# Reading a minibinder's interface with a phage protein

We began with an 83-residue helical minibinder, lying against an acidic face of a phage protein.

The target sequence: MPEEKLIEPAEVVRDEHGYWYHPDIPDFDEDAEAWKAWLAVQGLTAVGWHMDSDLDSHPYWEDGEAHCLGWEPETPQAYNWFLLGIFDTDDGPYVQWATREVQL

The starting binder: SLARVLRVARKVERLVRRLMRERYPALVAENRANKGEPPSPAFRRARAEVYAEAIERLIAEEGLSPAESAALRRFFGRRRPYT

Folding the sequences together gives this model.
Amino acid sequence: MPEEKLIEPAEVVRDEHGYWYHPDIPDFDEDAEAWKAWLAVQGLTAVGWHMDSDLDSHPYWEDGEAHCLGWEPETPQAYNWFLLGIFDTDDGPYVQWATREVQL
Amino acid sequence: SLARVLRVARKVERLVRRLMRERYPALVAENRANKGEPPSPAFRRARAEVYAEAIERLIAEEGLSPAESAALRRFFGRRRPYT
């Protein structure tokens, strides 16, 4: 069997609503354990946060609009993080980053 | 209808955000300061409490049918593998 192919950073082109998904991440169908297992196979550490952590106001909350345009989340400090996605959730827009440089 | 359920779901999100900031400002501030780390157990408990209240309030205020109410509760009962 060929070895599991490790994903790499991909070109980020956010759509008309400001969302983006890394093209090489499998669809886990909301299975948190499959996601955690896949991250382990990839050697990835993932971190993320919601737009609410960065912004105090936005049309998303003020006008009920389904976009996160104007939100420019910054890469986390330290290590070489790359984007996994920017996507909507029940708690609002969420950004997710990954790295292979974390020892723990 | 599905469209109505989704519109009400967005109102629930907005209400939860407002209630968290009103009732638990210290937990919200802590969560924002620890951006990139998992939410604390206290924050998770507060959010769950506020979500439960907001869902029932919006069901009542919007006059959702039993089928619509069940759909709304299922919407917020889903697991989210990325959070």

Every structure and binding outcome here was computed, and none was measured in an experiment.

The binder's first helix ran past target Asp52, Tyr60 and Trp61, while its second helix and the following loop reached target Trp49 and Ser53. Its third and fourth helices met the target's Asp90–Asp91 loop, and its tail rested against target Trp35 and Tyr94. Each variant was made from, and compared with, the best design up to that point, which we'll call the parent.

## Arg80Tyr

The binder bearing Arg80Tyr was predicted to stick far worse than the parent. This tail arginine had formed salt bridges with target Asp90 and Asp91. The variant could not be placed reliably, but tyrosine carries no charge, so losing those pairings was a likely cause.

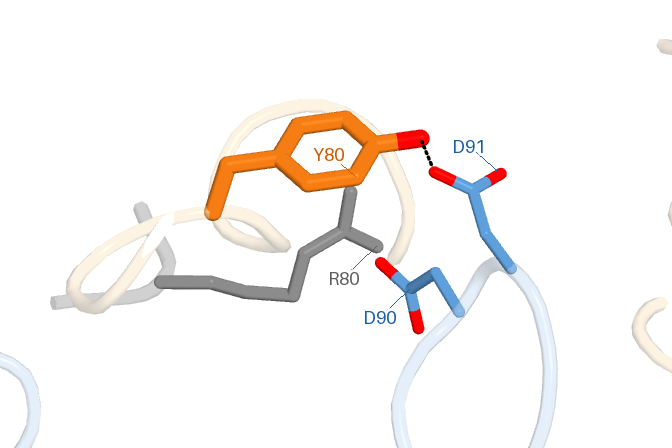
Arg80Tyr beside target Asp90 and Asp91, with the old side chain gray, the new one orange and target residues blue. These views use one predicted model apiece and draw its polar contacts as dashes; the description keeps to bonds found in a majority of the models.

## Gly36Pro

Gly36Pro, it seemed, left predicted affinity far lower. This loop glycine had only grazed target Val47, Gly48 and Trp49, so its contacts explained little, and the variant's position was uncertain. Proline's ring may have forbidden a backbone shape that glycine allowed.

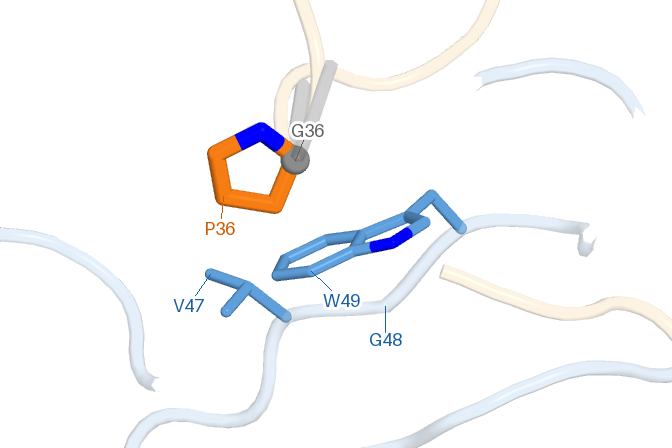
Gly36Pro laid onto the parent's pose, near target Val47, Gly48 and Trp49.

## Arg17Ala

The Arg17Ala variant was expected to bind far less tightly than the parent. From the first helix, the arginine had paired with target Asp52, leaned on Trp61 and hydrogen-bonded to the Asp56 backbone. No dependable complex emerged, presumably because a methyl group could replace so little of that.

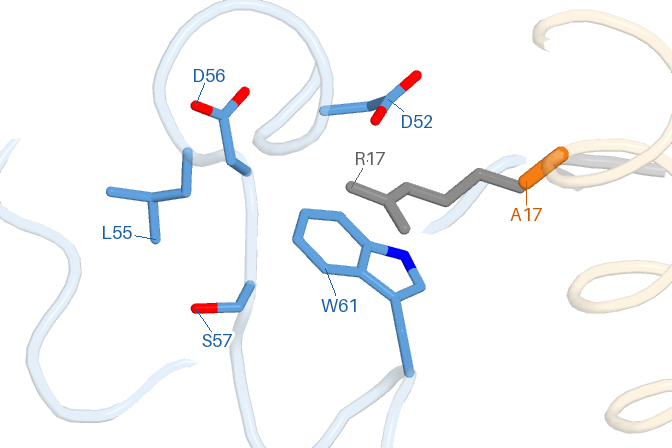
Arg17Ala laid onto the parent's pose, near target Asp52, Asp56 and Trp61.

## Arg47Trp

For Arg47Trp, the computed verdict was a severely impaired binder. The arginine, on the third helix, had made a salt bridge to target Asp91. Tryptophan brought bulk and removed the charge; with no trustworthy pose, we could not tell which mattered more.

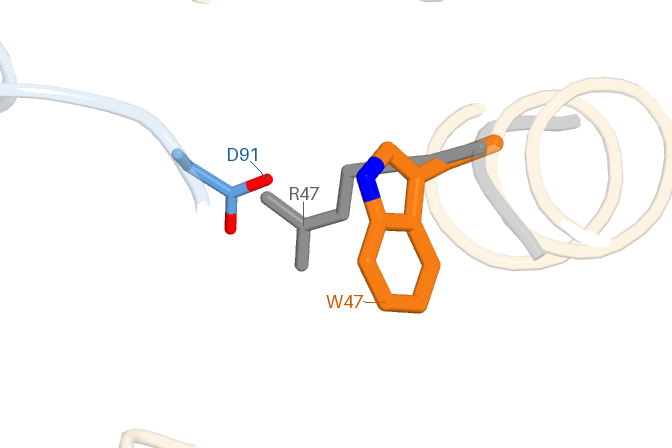
Arg47Trp superimposed on the parent's pose, beside target Asp91.

## Arg17Tyr

Variant Arg17Tyr behaved in the prediction as a badly compromised binder. An aromatic ring might in principle have stacked against target Trp61, yet no clear binding arrangement appeared. Alanine and tyrosine both fared poorly, suggesting that this parent depended on arginine's polar contacts around target Asp52.

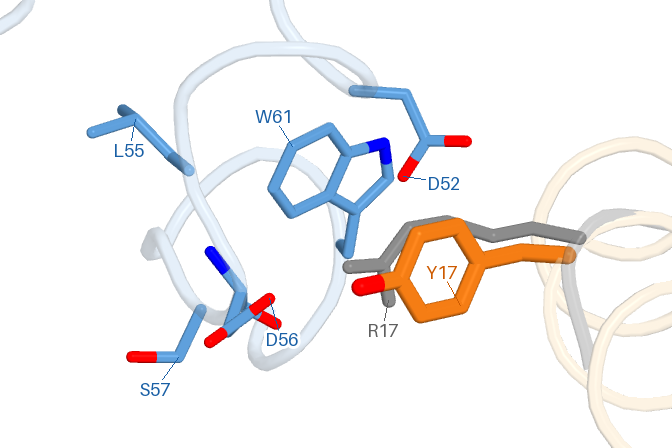
Arg17Tyr superimposed on the parent's pose, with target Asp52, Asp56 and Trp61.

## Arg10Asp

With Arg10Asp, the binder was modelled as sticking far worse than the parent. The first-helix arginine had rested against target Gly64 and Ala66. Where the aspartate sat remained unresolved, but a short, negative side chain probably offered little packing and was repelled by the acidic surface.

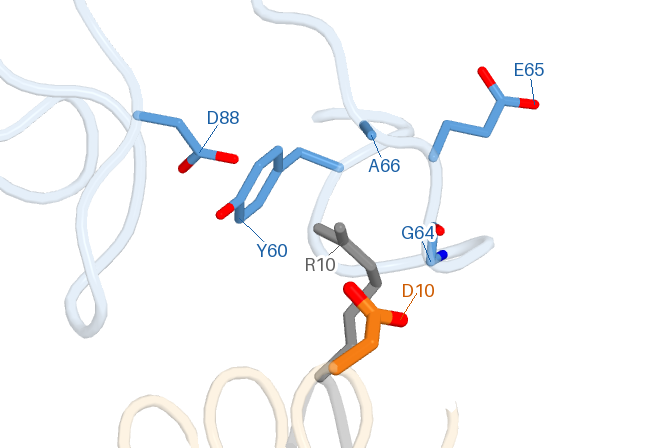
Arg10Asp laid onto the parent's pose, near target Tyr60, Gly64, Glu65, Ala66 and Asp88.

## Lys35Arg

Lys35Arg appeared to leave computed affinity much lower. The loop lysine had lain against target Trp49 and Ser53 and paired with Asp54. Arginine kept the positive charge, yet the variant found no convincing placement. The contacts did not explain so large a drop.

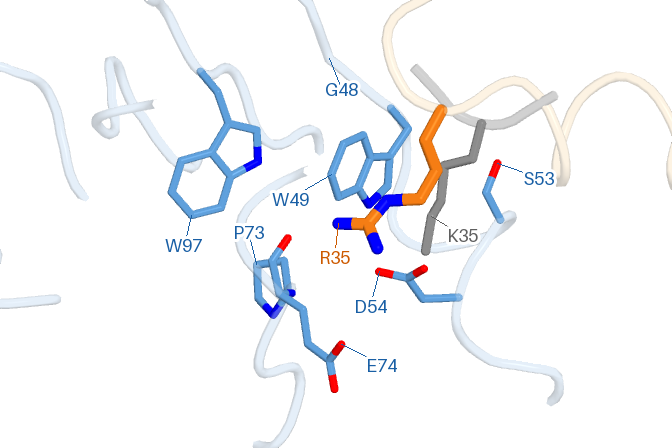
Lys35Arg laid onto the parent's pose, near target Trp49, Ser53 and Asp54.

## Arg78Gln/Arg79Gly

The Arg78Gln/Arg79Gly variant was predicted to bind much less tightly than the parent. In the binder's tail, Arg78 had touched target Glu30, while Arg79 only brushed target Glu30 and Ala32. The new pose was unreliable. Lost positive charge or a floppier tail could have been responsible, and neither mutation was tested alone.

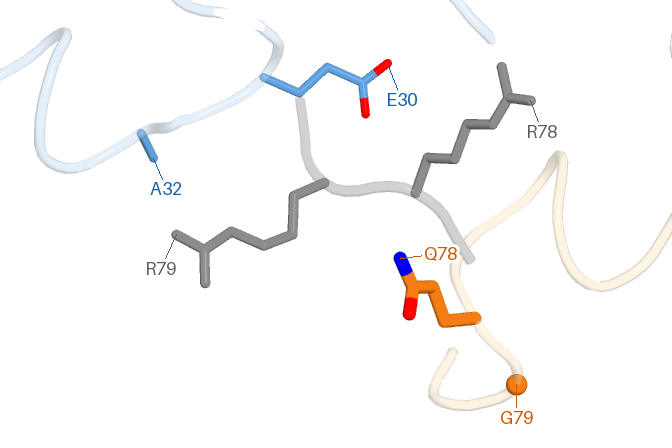
Arg78Gln/Arg79Gly superimposed on the parent's pose, beside target Glu30 and Ala32.

## Tyr82Val

For Tyr82Val, the predicted verdict was a roughly equivalent binder, and the parent stayed. The tail tyrosine had nestled against target Trp35 and Phe87, its backbone hydrogen-bonding to target Tyr94 and Gln96. Valine simply lay against Tyr94, so the large ring was apparently dispensable.

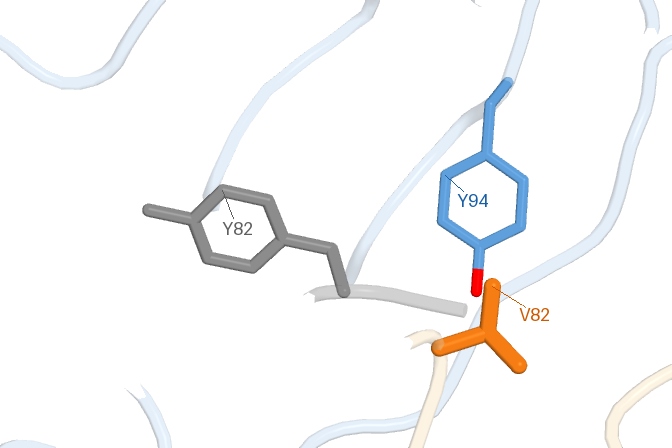
Tyr82Val beside target Tyr94, with the parent laid onto the new pose.

## Glu13Asp/Phe75Tyr

Variant Glu13Asp/Phe75Tyr was modelled as a heavily compromised binder. On the binder's first helix, Glu13 had hydrogen-bonded to target Tyr60, and both it and the fourth helix's Phe75 had touched target Asp90. No credible complex resulted. The shorter acid may have missed its partner, or the added hydroxyl may have fitted poorly; we could not separate the two.

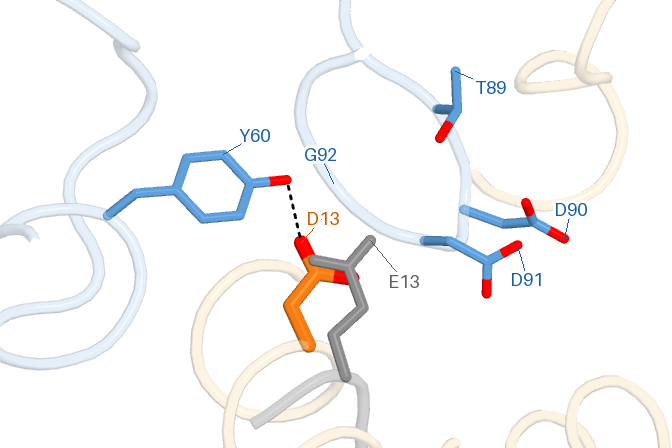
Glu13Asp with target Tyr60, Thr89, Asp90 and Asp91.

## Arg47Tyr

The binder carrying Arg47Tyr was predicted to hold the target far worse than the parent. Like tryptophan, tyrosine left the pose in doubt. Neither aromatic could form the salt bridge to target Asp91, which pointed toward charge as this position's contribution.

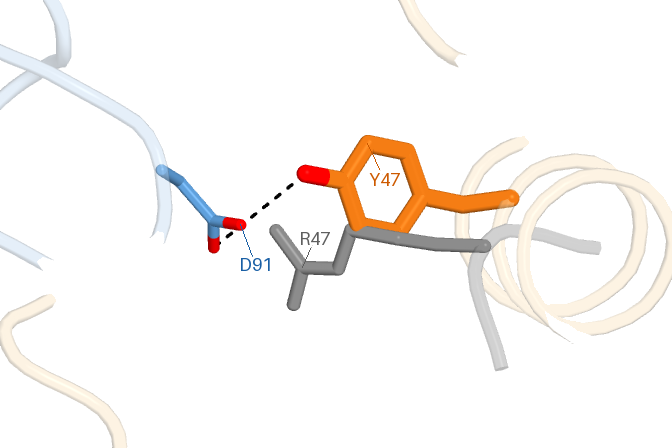
Arg47Tyr beside target Asp91.

## Glu13Lys

Glu13Lys, it seemed, left predicted affinity higher, and this variant became the parent. Lysine kept the hydrogen bond to target Tyr60 and the contact with Asp90, adding a salt bridge to Asp88 and a hydrogen bond to the Thr89 backbone. Elsewhere, binder Arg78 gained a salt bridge to target Asp90. The glutamate had been an acid among acids, so reversing its charge plausibly turned repulsion into attraction.

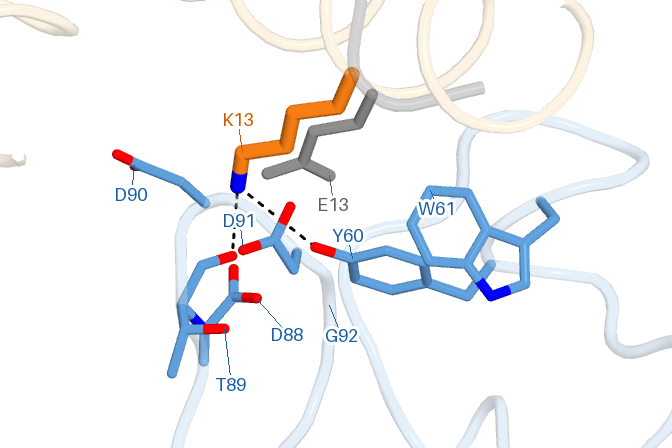
Glu13Lys with target Tyr60, Asp88, Thr89 and Asp90.

## Tyr51Lys

The Tyr51Lys variant was expected to bind far more tightly than the parent, and it was carried forward. On the third helix, tyrosine had hydrogen-bonded to target Asp91 and the Asp90 backbone; lysine formed salt bridges with both. In the tail, binder Pro81 and Tyr82 gained contacts with target Ala32 and Thr89 respectively, while binder Arg78 lost its bridge to target Asp90. The added charge may have helped, but so may the removal of a bulky ring.

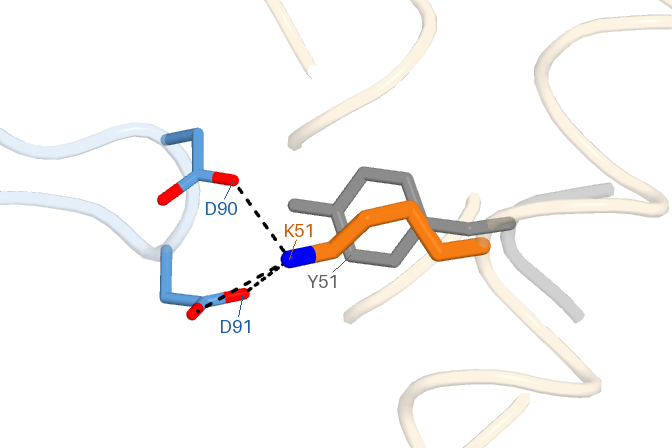
Tyr51Lys beside target Asp90 and Asp91.

## Arg10Leu/Lys51Gly

For Arg10Leu/Lys51Gly, the computed verdict was an improved binder, and both mutations were kept. In the parent, binder Arg10 had hydrogen-bonded to the backbone of target Gly64. Leucine instead settled against target Tyr60 and Ala66, suitable neighbors for a nonpolar side chain. Glycine gave up both of lysine's salt bridges and made no lasting contact, and binder Arg47 lost its packing against target Asp91, though their salt bridge survived.

Perhaps leucine outweighed a loss at position 51, or perhaps that position mainly needed to be rid of tyrosine. Because the mutations came together, neither could take the credit.

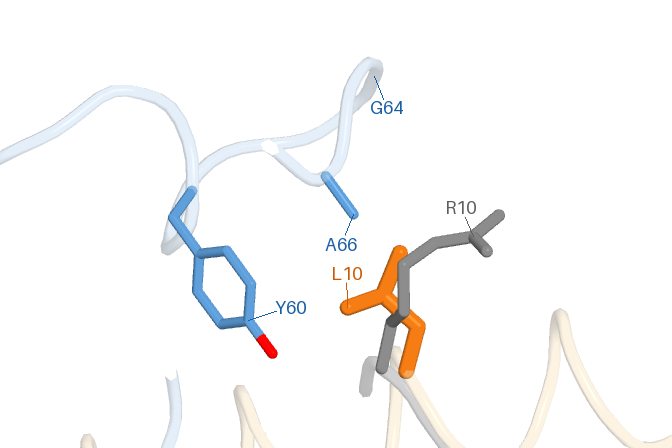
Arg10Leu with target Tyr60, Gly64 and Ala66.

## Arg17His/Lys35Arg

Variant Arg17His/Lys35Arg behaved in the prediction much like the parent, and was not adopted. Histidine stayed against target Trp61 and hydrogen-bonded to Asp52, giving up the salt bridge there and the bond to the Asp56 backbone. Binder Arg35 reproduced lysine's contacts with target Trp49, Ser53 and Asp54.

Remember that Lys35Arg alone had been very costly in the starting design. This parent may have been more forgiving, or the two mutations may have offset each other.

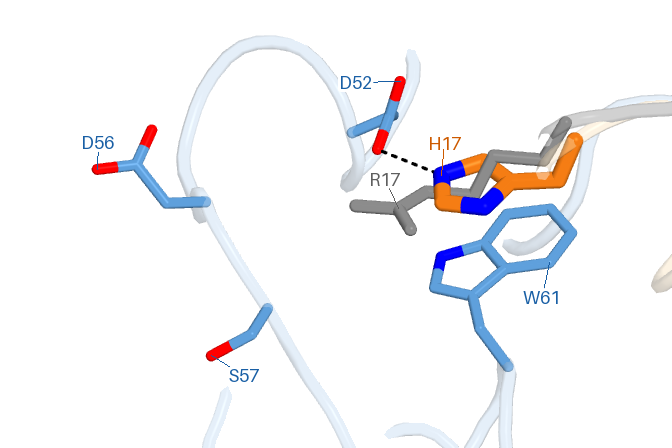
Arg17His with target Asp52, Asp56 and Trp61.

## Phe76Leu/Pro81Tyr

The binder bearing Phe76Leu/Pro81Tyr was predicted to stick about as well as the parent, which was retained. The fourth-helix phenylalanine had pressed against target Asp90, which leucine scarcely reached. The tail proline had sat against target Asp31, Ala32 and Trp35, whereas tyrosine found no consistent partner. A new salt bridge from binder Arg78 to target Glu30 may have made up for these losses.

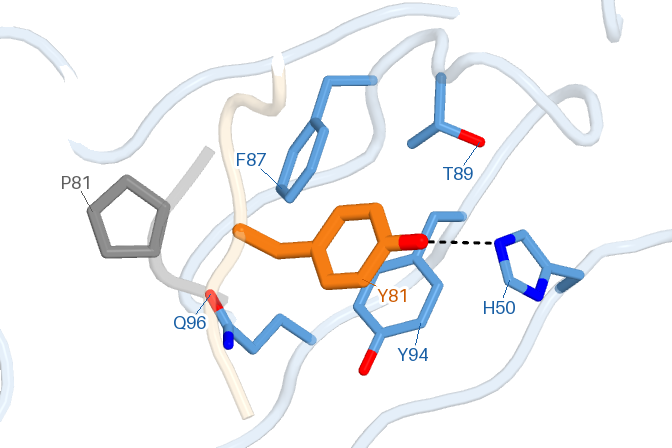
Pro81Tyr with target His50, Phe87, Thr89, Tyr94 and Gln96, the parent laid onto the new pose.

## Pro81Ile

Pro81Ile appeared to leave computed affinity about where it was, and was not carried forward. Isoleucine kept proline's contacts with target Asp31, Ala32 and Trp35, reached Phe28 and Glu30 as well, and hydrogen-bonded through its own backbone to Trp35. The extra contacts brought no evident benefit, possibly because the tail lost proline's rigidity.

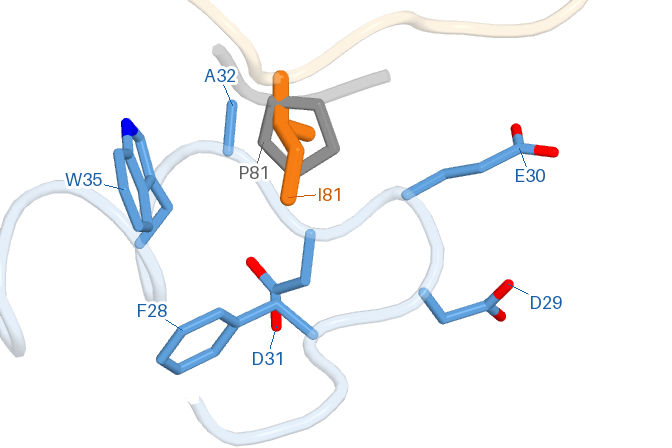
Pro81Ile with target Phe28, Glu30, Asp31, Ala32 and Trp35.

## Arg10Leu/Glu13Lys/Tyr51Gly and what the target wanted

The best design of the series differed from the start by Arg10Leu/Glu13Lys/Tyr51Gly. It was predicted to bind far better, with a confidently modelled interface.

Its sequence: SLARVLRVALKVKRLVRRLMRERYPALVAENRANKGEPPSPAFRRARAEVGAEAIERLIAEEGLSPAESAALRRFFGRRRPYT

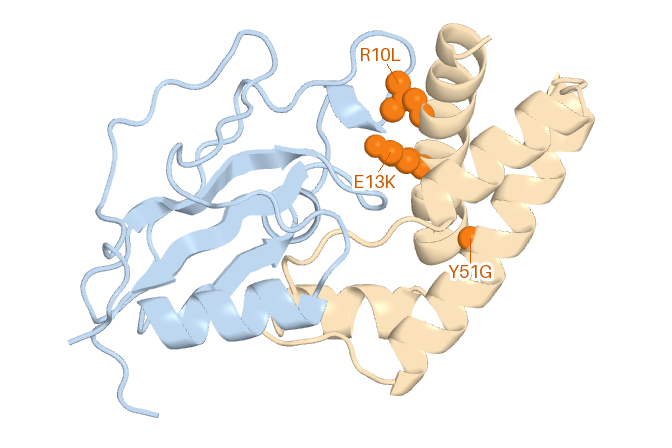
The whole final complex, target pale blue and binder pale orange, with side chains that differ from the start as orange spheres.

So what should we take away? The predictions favored positive side chains facing the target's aspartates. Binder Lys13 paired with target Asp88, and likewise Arg17 with Asp52, Arg32 with Asp56, Lys35 with Asp54 and Arg47 with Asp91. Binder Arg14 added hydrogen bonds to the target's backbone. Charge was not needed everywhere, though: lysine far outranked tyrosine at binder position 51, but glycine there, together with a nonpolar Leu10 against target Tyr60 and Ala66, did better still.

Binder positions 76, 81 and 82 accepted the other hydrophobic or aromatic residues tried, without predicted gain. The predictions argued against acids at binder positions 10 and 13, aromatics at 47, proline at 36, and alanine or tyrosine at 17, where a polar link to target Asp52 seemed to matter. They also disfavored Lys35Arg alone and removing the tail's arginines. Those penalties all arose in the starting design, and may not hold in every parent.